Our target was a HAD family phosphatase from Verrucomicrobiaceae.

Here is its sequence: MKKAKQLLEGAKAILFDMDGVLVDSEPMHERSIVALSAELGEAITSKEVLDSFKGAPEFIMGRRLQEMYPASGLDAEQIIRRKGDLYEGMFDQVSLLPGVLDFLKQSKANGLRFALATSANRFTQELSFSGHGLAPWFEAIVTGEDITRGKPDPEPYLLAASKLGIAPEDCVVIEDSLNGVRSGKAAGCKVIAITGTFPRIILSELGPDLIIDGFSELLFPKDTAQTKRESAALGKIA

And here is the 81-residue minibinder we started with: MSDEEREQQAAIDRWLKHMLTQIDIQKDVVRGFQMELDAAIAAGSSEEAIAAKRDRVDAERAVLALMKADYDPFKAKYGSQ

Every structure described here, and every gain, loss or tie in binding, was a computational estimate rather than a measurement.

The first mutant carried I25A, in the binder's first helix, and its predicted binding trailed that of the starting design. I25 had rested against F53 and A56 of the target. With alanine, the binder could not be placed reliably, so we can only infer that the short side chain gave up useful hydrophobic packing. The starting design remained the parent sequence, meaning the best design so far, on which the next mutant was built.

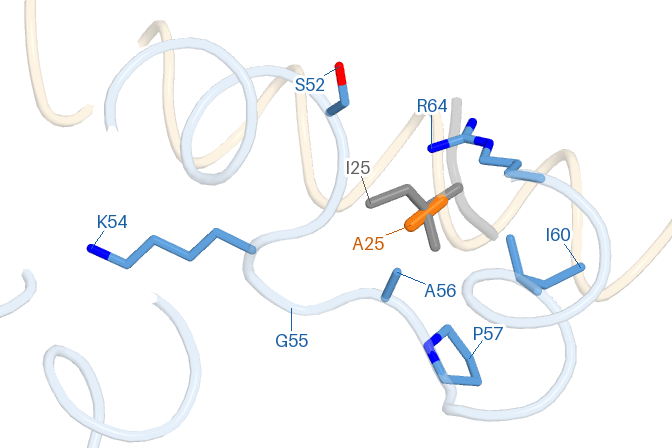
Binder mutation I25A, with the old side chain in gray, the new one in orange, and target residues including K54, A56 and I60 in blue. Each close-up shows one of several predicted models, with close polar atoms joined by dashes; a bond that most other predictions lack is treated as absent in the text.

Relative to the parent sequence, A59F, in the second helix, was predicted to bind far better. The alanine had made no lasting contact with the target, whereas phenylalanine reached the target's R149 and D153, and binder V63 settled against target P152. The ring probably filled unused space, since even charged side chains offer carbon surfaces to lie against. A59F was carried forward.

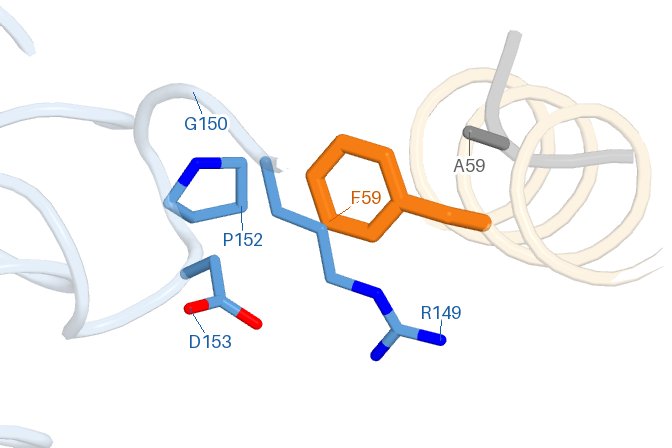
Binder mutation A59F with target residues R149, G150, P152 and D153.

If H18L went into the first helix, the prediction was that the new parent sequence would be roughly matched. Histidine had touched the target's L50 and K54; leucine kept K54 and exchanged L50 for F198. That looked like an even trade, and the histidine stayed.

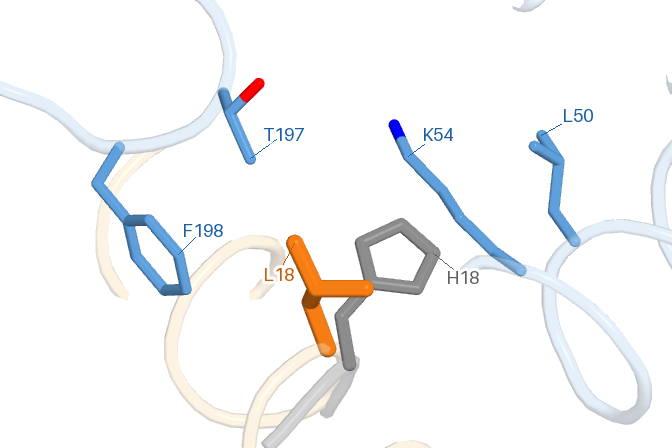
Binder mutation H18L with target residues L50, K54, T197 and F198.

With T21N, a turn further along, the binder ranked alongside the parent sequence in predicted binding. Threonine had leaned on target D51 and S52 and formed a hydrogen bond to the D51 backbone. Asparagine kept only the packing against D51, and binder K17 lost its salt bridge to that residue. These polar contacts may have been worth little because water competes for them. The mutation was not kept.

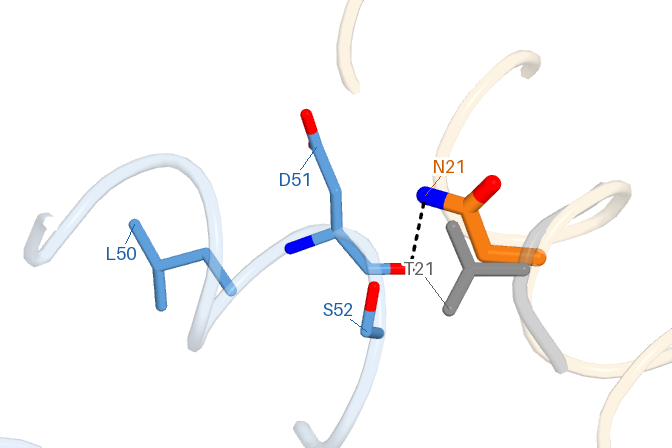
Binder mutation T21N with target residues L50, D51 and S52.

After D28W, also in the first helix, modelled binding remained comparable. The aspartate had touched target I60, with a backbone hydrogen bond to R63 and a salt bridge to R64. Tryptophan instead lay across all of these and E67, while binder Y78 lost its packing against target E205. Broader surface contact may have offset the missing charge pair. The parent sequence was unchanged.

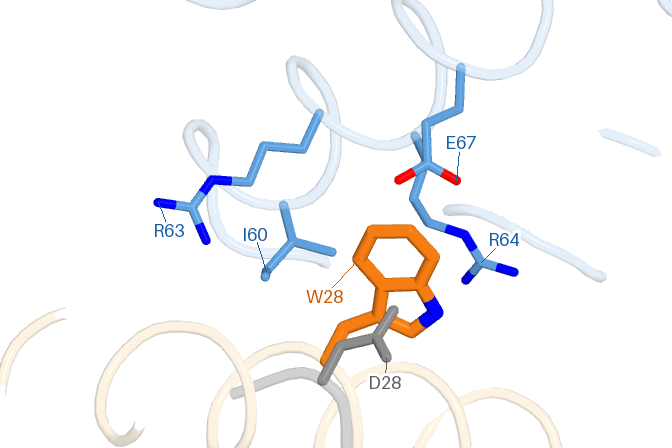
Binder mutation D28W with target residues I60, R63, R64 and E67.

From what the model said, V63M, in the second helix, greatly diminished binding. Both valine and methionine sat against target P152, so the contacts did not explain the drop. Perhaps a long, flexible side chain fitted poorly where a compact one had sufficed. Valine stayed.

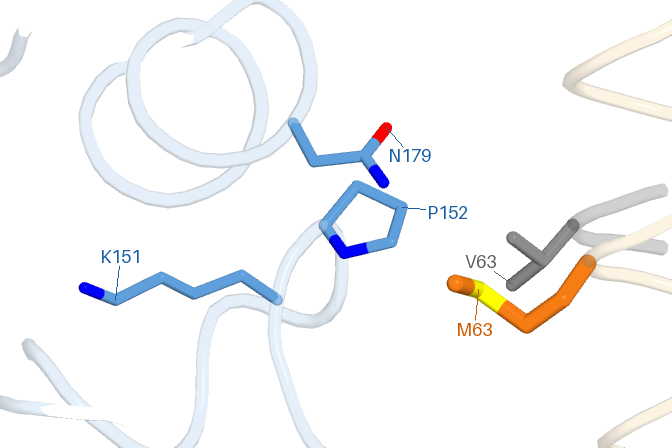
Binder mutation V63M with target residues K151, P152 and N179.

The next mutant put F59P into the binder, and its predicted binding fell far behind that of the parent sequence. The phenylalanine had lain against target R149 and D153; with proline, no dependable bound arrangement emerged. Proline removed the ring and, lacking a backbone amide hydrogen, may also have disturbed the second helix. Phenylalanine was retained.

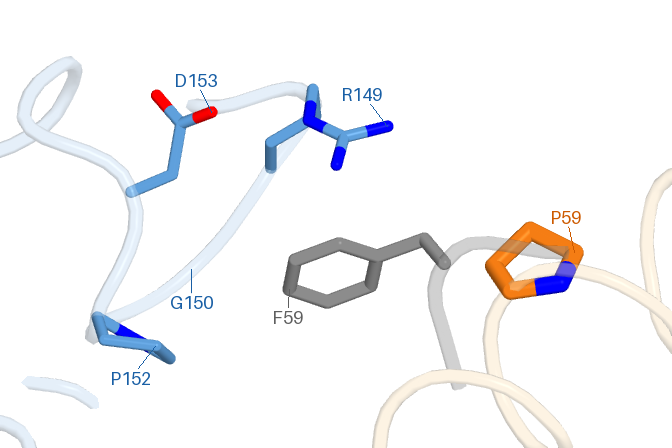
Binder mutation F59P with target residues R149, G150, P152 and D153.

Compared with the parent sequence, P73Y, later in that helix, was expected to bind better. Proline had had no consistent partner, while tyrosine lay against target E205 and hydrogen-bonded to it. Binder F59 also picked up target G150, although binder I12, K17 and V63 lost their respective contacts with target I201, D51 and P152. A tyrosine hydroxyl suits a carboxylate, and removing proline may also have steadied the helix; this mutant could not separate those effects. P73Y joined A59F in the parent sequence.

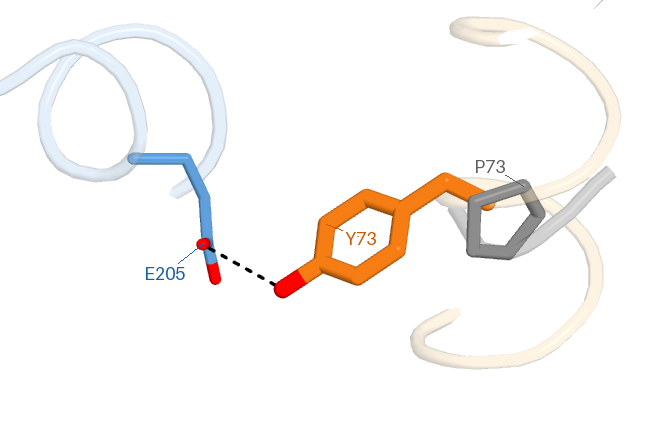
Binder mutation P73Y with target residue E205.

Putting G32Y into the first helix gave a mutant predicted to match this updated parent sequence. Where glycine had made no regular contact, tyrosine met the target's own F59 and its R63. Meanwhile, binder W15 traded target L178 for T197, binder D28 lost its backbone hydrogen bond to target R63, and binder F59 left target G150. Gains and losses may have cancelled, and the mutant was set aside.

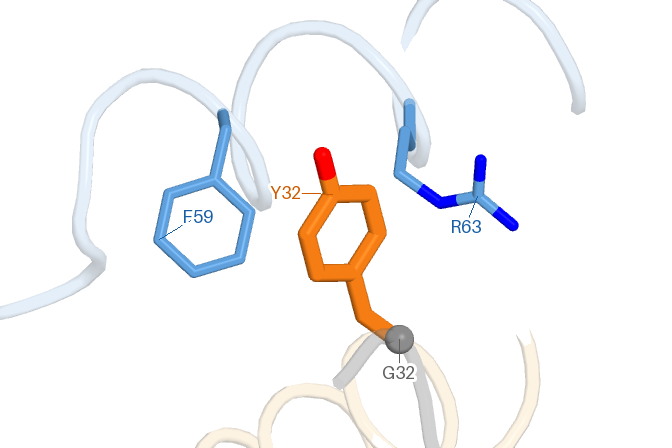
Binder mutation G32Y with target residues F59 and R63.

With V29L in the first helix and R56T and F74W in the second, the binder ranked below the parent sequence in computed binding. Valine had touched target P57, F59 and I60, but leucine kept only F59. Threonine lost the arginine's faint contact with target T148. Tryptophan kept the phenylalanine's partners, target I202 and E205, and added L178, while binder L66 came away from target P152. Lost packing may have outweighed the gain, but no single mutation could be blamed, and none was kept.

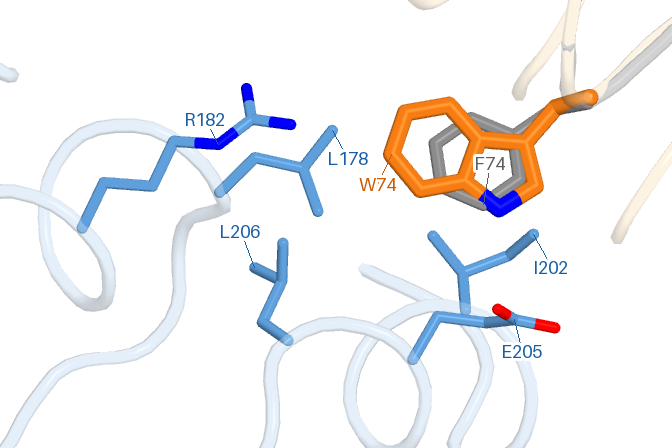
Binder mutation F74W with target residues L178, R182, I202, E205 and L206.

After M35E, in the first helix, predicted binding stayed about level. Methionine had found no steady partner, and glutamate formed a salt bridge with target R63. Binder I12 regained target I201, while binder D28 lost its backbone hydrogen bond to R63. The charges were complementary, but an exposed salt bridge may barely repay the cost of displacing water. The parent sequence stood.

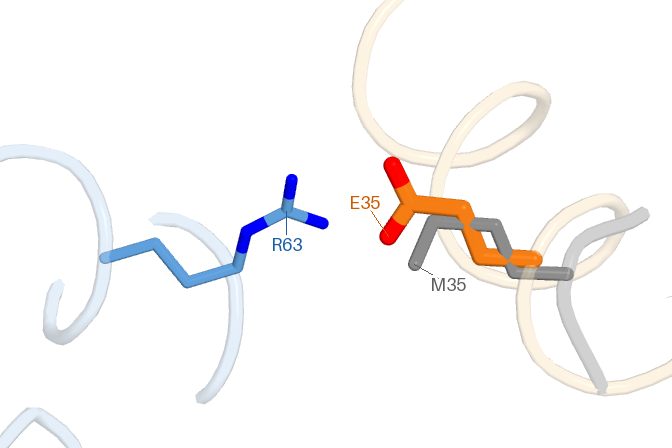
Binder mutation M35E with target residue R63.

According to the model, R56K, in the second helix, had little effect on binding. Arginine had only grazed target T148, whereas lysine hydrogen-bonded to its backbone. Binder V63 recovered target P152, and binder F59 lost target G150. One long, positive side chain apparently served about as well as the other, so arginine remained.

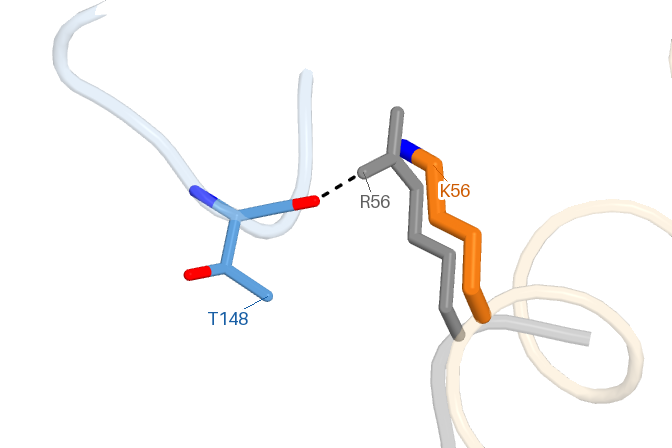
Binder mutation R56K with target residue T148.

Back in the first helix, predicted binding by the T21V mutant resembled that of the parent sequence. Valine has much the same shape as threonine without the hydroxyl, and it still touched target D51 but lost the hydrogen bond to its backbone. Elsewhere, binder R56 hydrogen-bonded to the backbone of target T148, and binder V63 met target P152. As with asparagine, the threonine's hydrogen bond seemed dispensable. T21V was not carried forward.

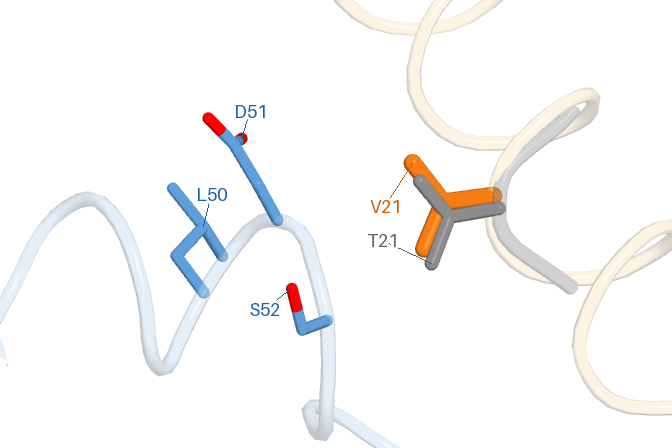
Binder mutation T21V with target residues L50, D51 and S52.

Relative to the parent sequence, D28E was predicted to bind about the same. The longer acid preserved the packing against target I60 and the salt bridge with R64, losing only the backbone hydrogen bond to R63. Together with the tryptophan result, that suggested a tolerant spot on the first helix. Aspartate stayed.

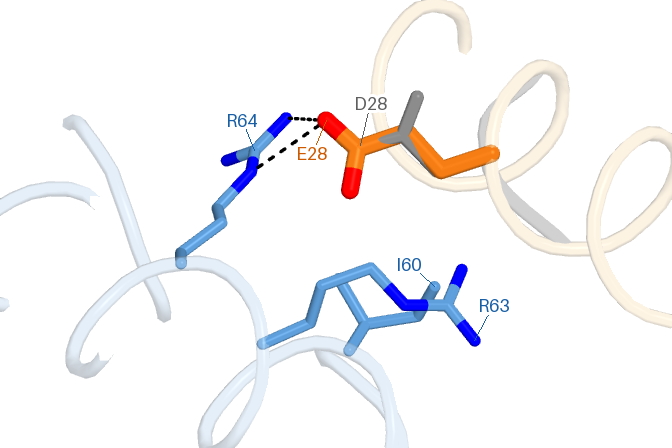
Binder mutation D28E with target residues I60, R63 and R64.

If W15A, G32Y and M35E entered the first helix together, the model said, the parent sequence would be outperformed. Tryptophan had contacted target L178, F198, P199 and I202, and alanine kept only F198. At the other two positions, previously without steady partners, tyrosine met target F59 and glutamate paired with target R63. Binder A11 and I12 gained packing against target P199 and I201, respectively, and binder K17 regained its salt bridge with target D51. Against that, binder D28 lost its backbone hydrogen bond to target R63, and binder V29 and F59 lost target P57 and G150, respectively.

Now, remember that G32Y and M35E had each been neutral on this same parent sequence. Removing the bulky tryptophan may have let its neighbors settle closer, but W15A was never tried alone, so the credit belonged to the combination. All three mutations were carried forward.

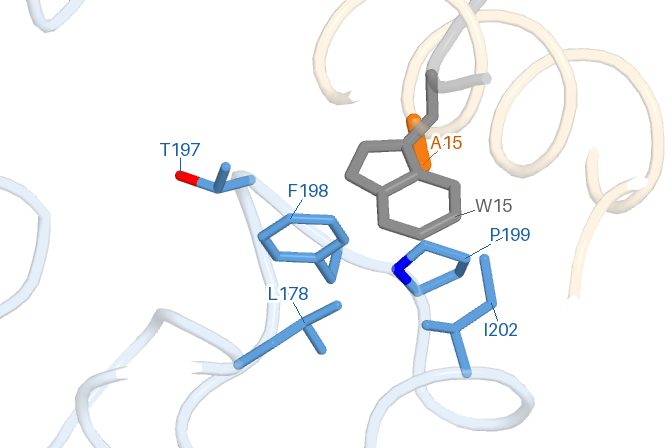
Binder mutation W15A with target residues L178, T197, F198, P199 and I202.

With E35I, the binder was predicted to bind on a par with that new parent sequence. The glutamate's salt bridge with target R63 gave way to a glancing touch from isoleucine, which again suggested that this charge pair added little by itself. Glutamate was retained.

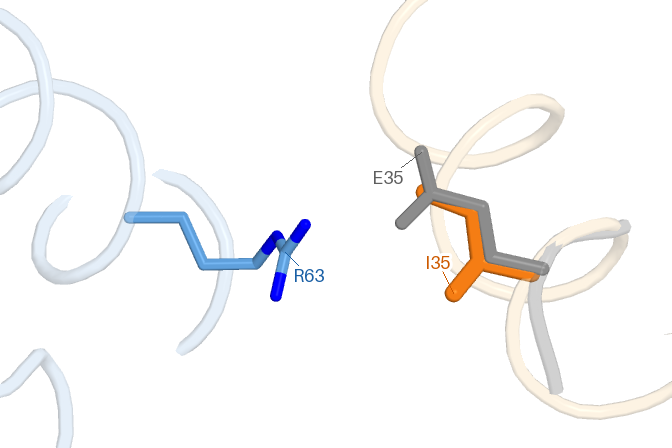
Binder mutation E35I with target residue R63.

After V29Y, in the first helix, computed binding remained comparable. Valine had rested against target F59 and I60, and tyrosine kept both while also reaching P57. That hydrophobic patch seemed to have room for a ring without rewarding it, and valine stayed.

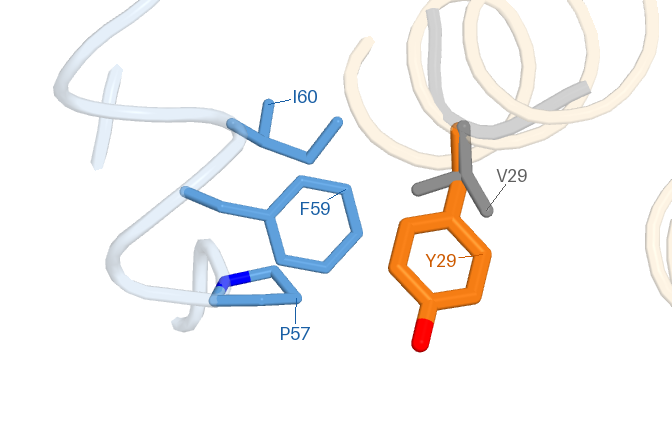
Binder mutation V29Y with target residues P57, F59 and I60.

So the best design overall carried W15A, G32Y, M35E, A59F and P73Y. It was predicted to bind far better than the starting design, and its interface was modelled with confidence.

Here is its sequence: MSDEEREQQAAIDRALKHMLTQIDIQKDVVRYFQEELDAAIAAGSSEEAIAAKRDRVDFERAVLALMKADYDYFKAKYGSQ

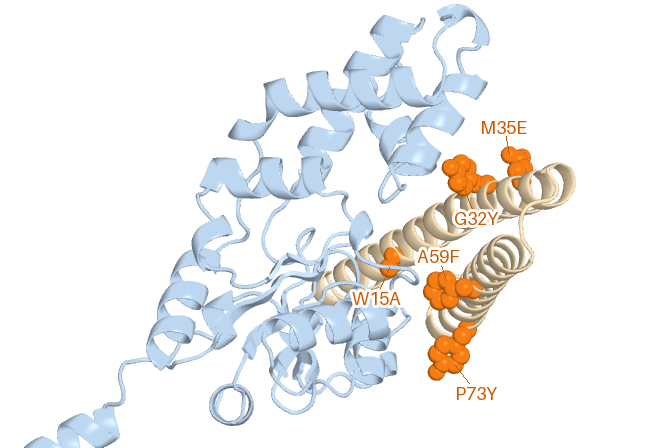
The whole final complex, with the target in pale blue, the binder in pale orange, and the side chains that differ from the start as orange spheres.

What, then, did this target want from a binder? Along the first helix, the predictions favored hydrophobic packing: a substantial side chain such as isoleucine at binder position 25, against target F53 and A56, and valine or tyrosine at 29, against target F59 and I60. They also favored a small alanine at binder position 15 in combination with tyrosine at 32 and glutamate or isoleucine at 35.

Along the second helix, they favored an aromatic ring at binder position 59, against target R149 and D153, which gave the largest predicted gain. They preferred compact valine at 63, beside target P152, and tyrosine at 73, hydrogen-bonded to target E205. Binder D24, D70 and K77 formed salt bridges with target R64, R182 and E205, respectively, although no mutant tested their worth.

The things to avoid, by these predictions, were alanine at binder position 25 or 59, proline at 59 or 73, methionine at 63, and the combination of V29L, R56T and F74W. Single swaps at binder positions 18, 21, 28, 32, 35 and 56 made little difference, even when they added a hydrogen bond or salt bridge. Above all, the predictions favored well-fitted packing on both helices, with side chains large enough to reach the target and no bulkier than each site could use.